# Strand pairing with an IstB-like ATP binding protein

A lysine in the phosphate-binding loop stood out at this site on an IstB-like ATP binding protein from Cyanophyceae, placing a positive charge beside largely hydrophobic strands.

Target sequence: MSTLLKQLKLTNMLTHWEATESQALQQQWSYAQFLLSLCQQEADRRNQMRLKRAKKEAQLPAVKSLTNFEFEHCPSFNPAPLMQLADDDSWLDSATNCLFFGASGVGKTHLSLGLAQAMLEAGRRVKFFNALALVQQLQQDKQQLLLQSRLKKLDRFDLLVLDDLGYVQKSEAEPLSSLN

Starting minibinder, 75 residues: PNFIITIDDDDDDDDDSKLKLEGMELHRDKDGNIVLDLKLSFSDDDDDDDDIILVFKGKKWIILIDGKLIELKAN

The predicted pose of the binder on its target:
Amino acid sequence: MSTLLKQLKLTNMLTHWEATESQALQQQWSYAQFLLSLCQQEADRRNQMRLKRAKKEAQLPAVKSLTNFEFEHCPSFNPAPLMQLADDDSWLDSATNCLFFGASGVGKTHLSLGLAQAMLEAGRRVKFFNALALVQQLQQDKQQLLLQSRLKKLDRFDLLVLDDLGYVQKSEAEPLSSLN
Amino acid sequence: PNFIITIDDDDDDDDDSKLKLEGMELHRDKDGNIVLDLKLSFSDDDDDDDDIILVFKGKKWIILIDGKLIELKAN
């Protein structure tokens, strides 16, 4: 049993099949129910590992949840449109971009990171950048003739998050805008 | 890739700077590729006179202004 499970890379099953068997006997599962449970546990583990890698790659500076956002600080804010984007990742297939824009007290960073987190959990590849850091990186890449290689590395993401764009000085933003 | 962008621009003085960043392009082309564009600009005022154009290009932009969602379709 253990050797085959290891060769097939069924890691959760290798570790937990005996506990699941005990539960199946106690609850009098059919063979199909037992098999489904093992397969579902393995699928869940693989999804968790994929998420763990995607989160590490995304480098979000904080984990935010849209369900925990304090809308009391923004009483005129209507969360429904944003929650629709969070609940359905299809907007990423239609080449849609989002711009969070506003004056005081809205928590734009929380909302943007919350939407990004939801897209990560939906299985999308996300990458976060602070705007100044990205500008400096692209300038360095251009000086080293590596800009096209950098852009190619960005192609693999479904979603790029640029935070703090308004704090980037004009001169630094101008060089970025000419990085074509 | 698609983009989420935050512009957190008026912490200091609402009066003098409603936003800036005239540029940002990124690009590549048809078929595909990265794109972005943006541009923004500014409407500071009363004083400066005309302004302002926000050229978000790229494709479809959904804008959240002070908690209100506005959908803009690219050209």

All structures and outcomes here were computed predictions, untested by experiment.

Binder strand 1 initially lay between two target strands, pairing with C98 and F100 on one side and L160 and L162 on the other. Its D8 formed a salt bridge with that lysine, target K108. Binder strand 5 ran along target A95 to F101. Each round made substitutions in the working design, the best binder up to that point.

## The paired strands

Round 1 tried N2->P/H27->Y/K60->A. Binder N2 had hydrogen-bonded to the backbone of target W91, L92 and T96 and paired with D158 and L160. K60 had paired with target A95 and N97, while H27 had no regular partner. As modeled, the combination appeared to impair binding. No reliable pose emerged. Proline lacks the amide hydrogen used in strand pairing, a possible cause, though its effect was not isolated.

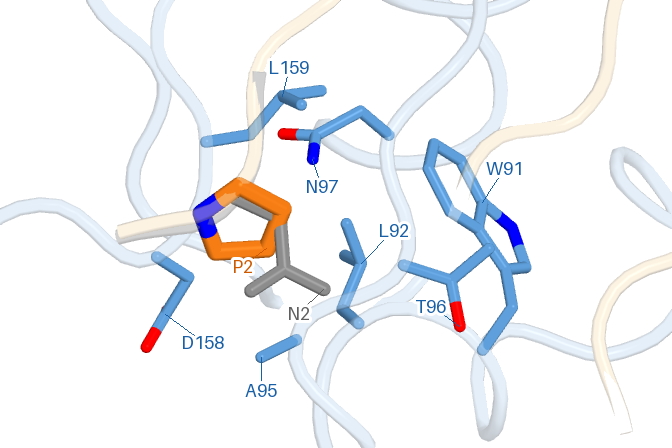
N2->P near target W91, L92 and D158, with the old side chain gray, the new one orange and target residues blue. These views use one predicted model apiece and draw its polar contacts as dashes; the text counts only contacts that most of the models share.

Round 2 made I62->V in strand 5, where isoleucine had rested against target L85 and T96. The predicted interface was plausibly as stable as before, and I62 stayed. Valine lost that packing but still paired with target N97 and L99, suggesting that the backbone mattered more than the extra methyl group.

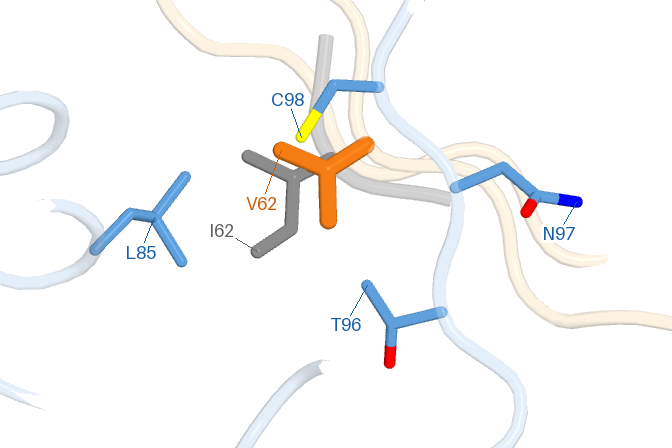
I62->V beside target L85, T96 and N97.

Round 3 combined N2->D/E25->S/L38->A. Binder N2 had held the bonds described above, E25 had touched target S177, and L38 had grazed target L165. Predicted binding strength seemed far lower than for the working design. The binder could not be placed with confidence. Aspartate may have been repelled by the backbone carbonyls that asparagine could bond to, but the other substitutions could also have contributed.

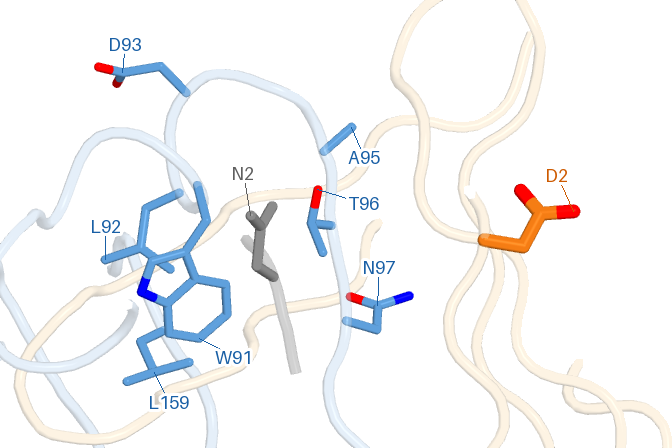
N2->D, laid onto the earlier pose, near target W91, L92 and T96.

## Strand 2 and the facing target loop

Round 4 reversed a charge with E22->K, where glutamate had only brushed target K170. The modeled substitution appeared to enhance binding and was carried forward. K22 scarcely reached target E172, but the pose shifted: binder D8 gained backbone bonds to target L165 and Y167, and binder L19 met target L132. The benefit probably came from this rearrangement more than from any direct charge pair.

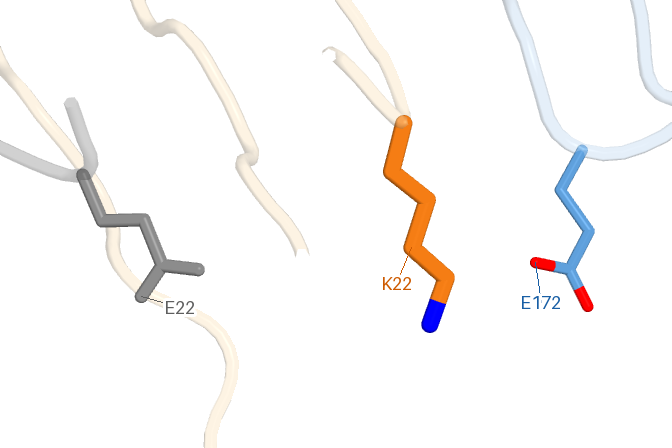
E22->K near target E172, with the old binder laid onto the new pose.

Round 5 tested K20->S, shortening a side chain that had lain against target V168. The computed interface was plausibly less stable, so K20 stayed. Serine only skimmed target G166 to V168, and the pose moved, breaking backbone bonds from binder I7 and D8 to target G102 and Y167. Lysine's long aliphatic stem may have helped hold the target loop in place.

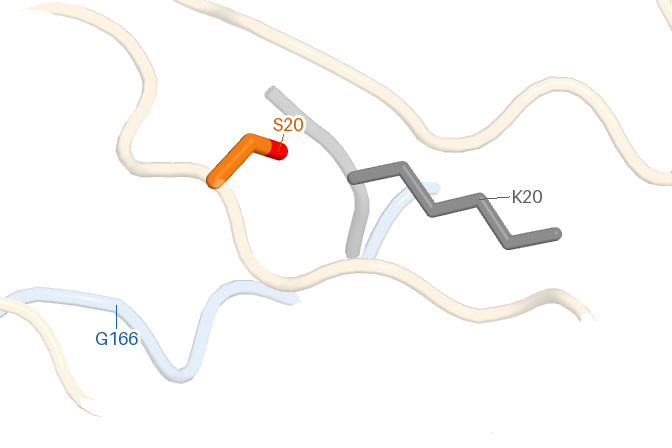
K20->S near target G166, with the old binder laid onto the new pose.

## Strand 1 and its surroundings

Round 6 introduced N2->M. The asparagine had by then been bonding to the backbone of target W91, S94 and T96 and touching L92. Predicted binding seemed stronger than for the working design, and methionine was kept. It nestled against target L92, A95 and T96 and preserved the pairing with D158 and L160, while binder I4 gained contact with target W91. A flexible nonpolar side chain apparently suited this spot, bringing neither proline's backbone restriction nor aspartate's charge.

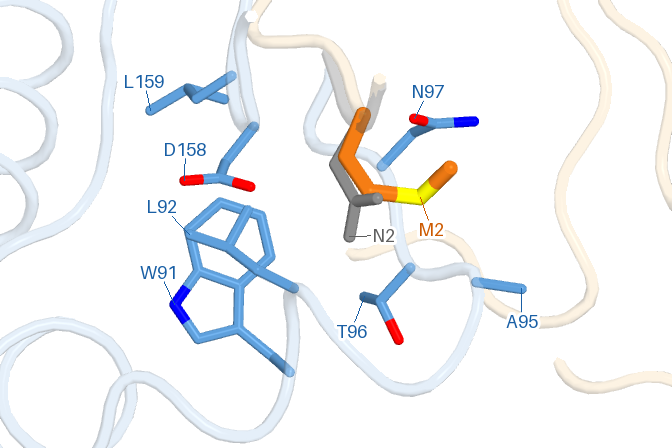
N2->M among target L92, A95 and T96.

Round 7 applied T6->V/D9->E/K60->A. Binder T6 had touched target F100 and hydrogen-bonded to D163 and D164. D9 had contacted target F101 to A103, and K60 target A95 to N97. Together the substitutions appeared to improve modeled binding, and all were carried forward. V6 packed against target F100, K108 and D163, E9 kept its backbone bond to target G102, and A60 retained lysine's contacts. Binder D8 also no longer sat near the like-charged target D164. Better packing and less repulsion may both have helped, but no single substitution could be credited.

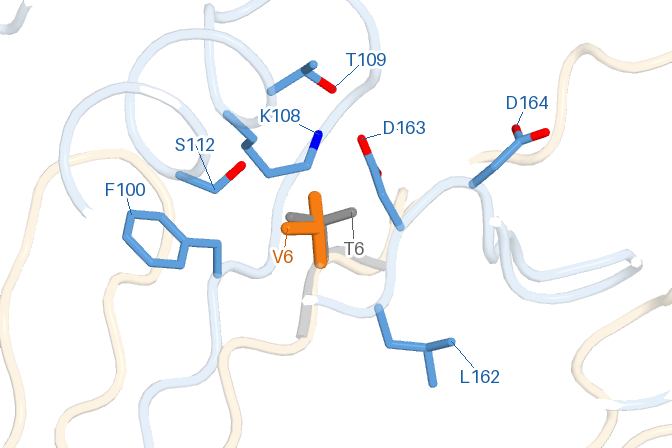
T6->V beside target F100, K108 and D163.

Round 8 tried E25->K in strand 2, where glutamate had hardly reached target E174. The predicted interface was plausibly just as stable, and E25 remained. Lysine made equally marginal contact, probably too little for the opposite charges to matter.

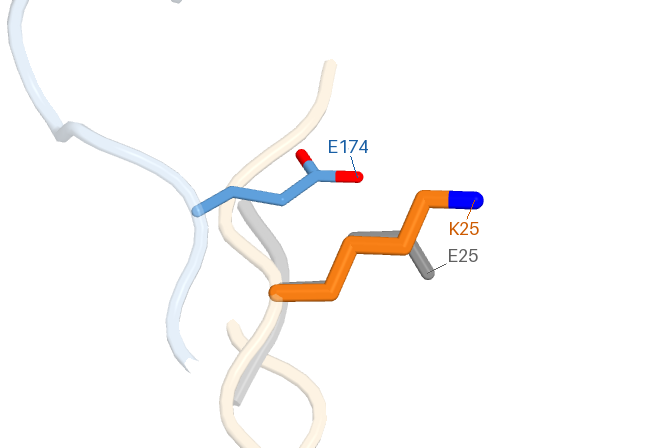
E25->K near target E174.

Round 9 made I4->W. The isoleucine had sat among target W91, F100, L115, L159 and V161 while pairing with L160 and L162. Computed binding strength seemed far below that of the working design. The pose shifted, leaving tryptophan against target L99 without those backbone bonds. The hydrophobic pocket likely had no room for an indole ring.

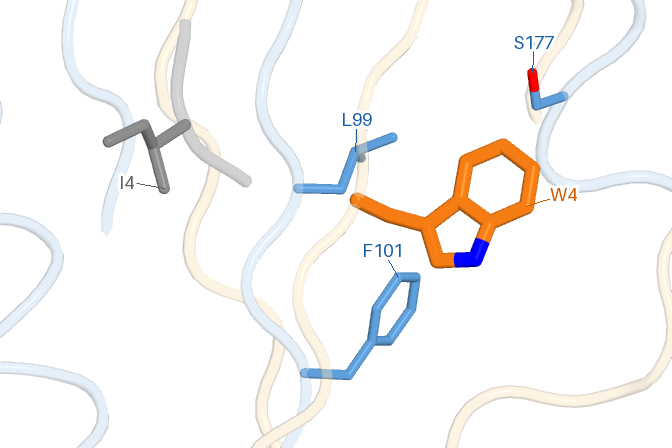
I4->W near target L99 and F101, with the old binder laid onto the new pose.

## Binder loops and adjoining strands

Round 10 lengthened a loop side chain with D11->E, where aspartate had shared a backbone bond with target Y167. In the model this appeared to leave binding unaffected, and it was not adopted. Glutamate traded the bond for contact with target G166, perhaps an even exchange in a flexible loop.

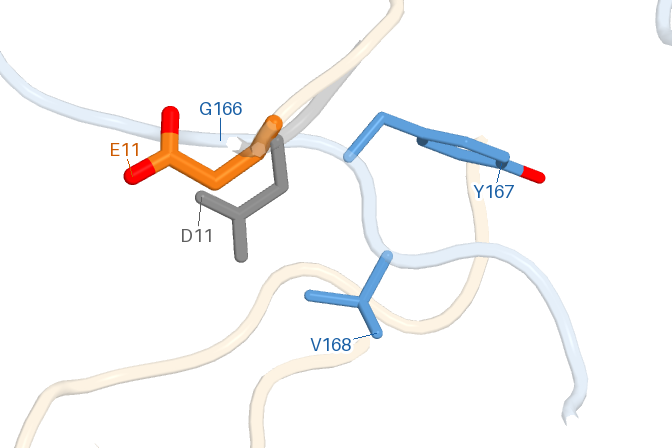
D11->E beside target G166, Y167 and V168.

Round 11 tested F42->L, replacing a ring that had covered target L132, V135 and Q136. The modeled interface was plausibly as stable as before, so F42 stayed. Leucine reached only target V135, but new backbone bonds from binder D10 and L19 to target Y167 and D164 may have compensated.

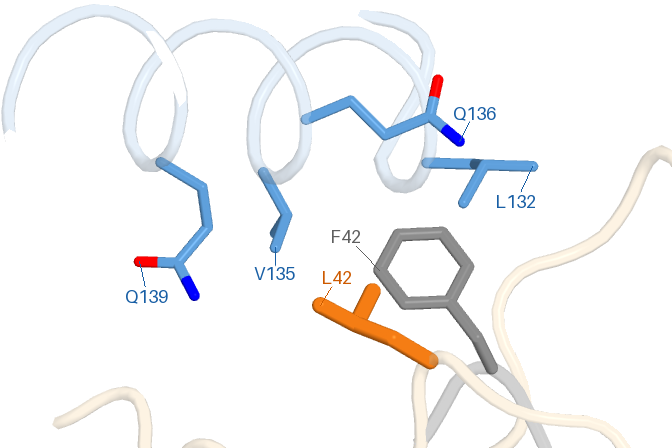
F42->L near target L132, V135 and Q136.

Round 12 combined D11->L/M24->I/I63->Y. Binder D11 had bonded to target Y167, M24 had contacted target F101, Y167 and E174, and I63 had leaned on target L99 and L176. Predicted binding seemed far weaker than for the working design. L11 and I24 made only glancing contacts. Y63 took up contacts with target F77, L99, F100 and F101 that had belonged to binder L64, suggesting that strand 5 had slipped out of register. The loss could not be assigned to one substitution.

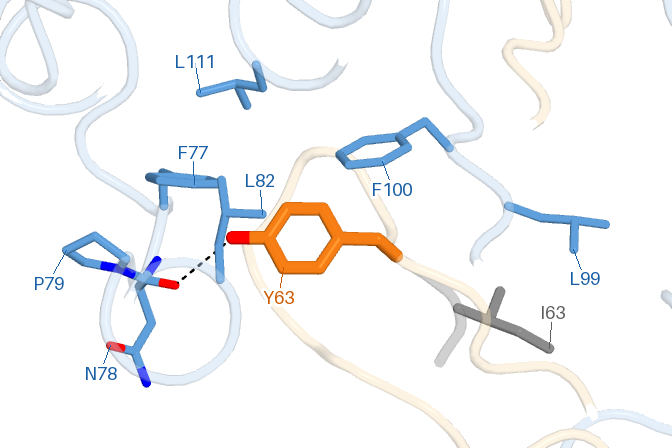
I63->Y among target F77, L82 and F100.

Round 13 placed F3->P in strand 1, where phenylalanine had made backbone bonds to target N97 and C98 and touched L160. The substitution appeared to impair modeled binding severely. Proline lost those bonds and met target L92 and L160 much as binder M2 had. Its missing amide hydrogen probably disrupted the pairing and displaced the strand.

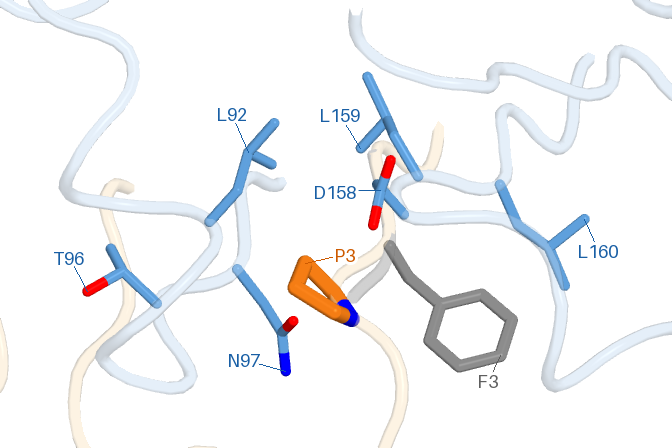
F3->P near target L92, N97 and L160.

Round 14 made D13->E at a loop position with no lasting target contact. The computed interface was plausibly unchanged in stability, and D13 remained. Glutamate only grazed target V168, consistent with a peripheral position.

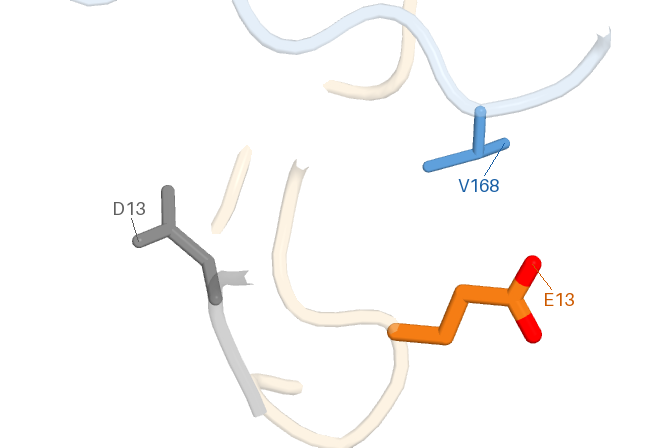
D13->E near target V168, with the old binder laid onto the new pose.

Round 15 tried R28->T/I62->Y/L64->Y. Binder R28 had brushed target L179, I62 had touched target L85, and L64 had rested on target F77 and F100. Predicted binding strength seemed level with the working design, which was retained. T28 stayed marginal, Y62 added target T96, and Y64 added target L111. Binder D66 lost its backbone bond to target F101, possibly offsetting the extra packing.

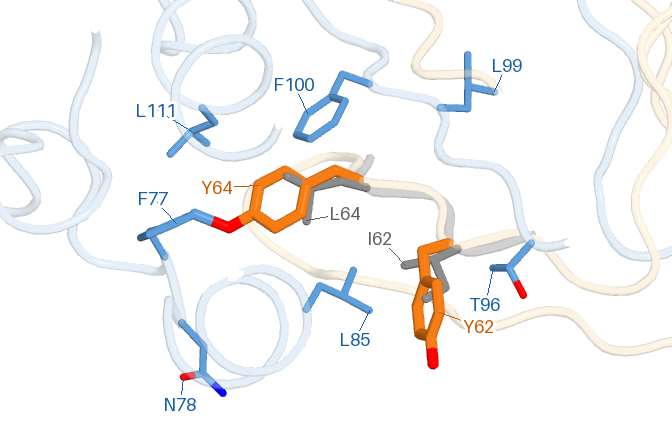
I62->Y and L64->Y near target F77, L85, T96 and L111.

## The whole interface

The best design came from round 7 and carried N2->M/T6->V/D9->E/E22->K/K60->A. It was predicted to bind far better than the starting design, with a confidently modeled interface.

Final sequence: PMFIIVIDEDDDDDDDSKLKLKGMELHRDKDGNIVLDLKLSFSDDDDDDDDIILVFKGKAWIILIDGKLIELKAN

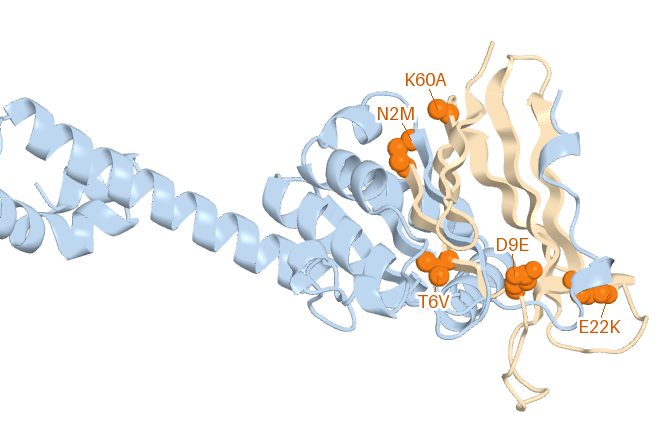
The final complex, with the target pale blue, the binder pale orange and side chains that differ from the start as orange spheres.

The predictions favored a binder that kept strands 1 and 5 paired in register with the target. On strand 1, that meant flexible, nonpolar methionine at position 2, an intact backbone amide at 3, and isoleucine rather than tryptophan at 4. The best design also kept D8 against target K108, while V6, E9 and A60 were supported only as a group. On strand 2, lysine was preferred to serine at 20 and to glutamate at 22. Strand 5 presented hydrophobic side chains at 62 to 64, with tyrosine tolerated at 62 and 64.

The predictions argued against proline within strand 1 and extra bulk at position 4. Aspartate at 2 and tyrosine at 63 were suspect, though each was seen only in combination. Conservative changes at binder loop positions 11, 13 and 42, and a charge reversal at 25, offered no predicted gain.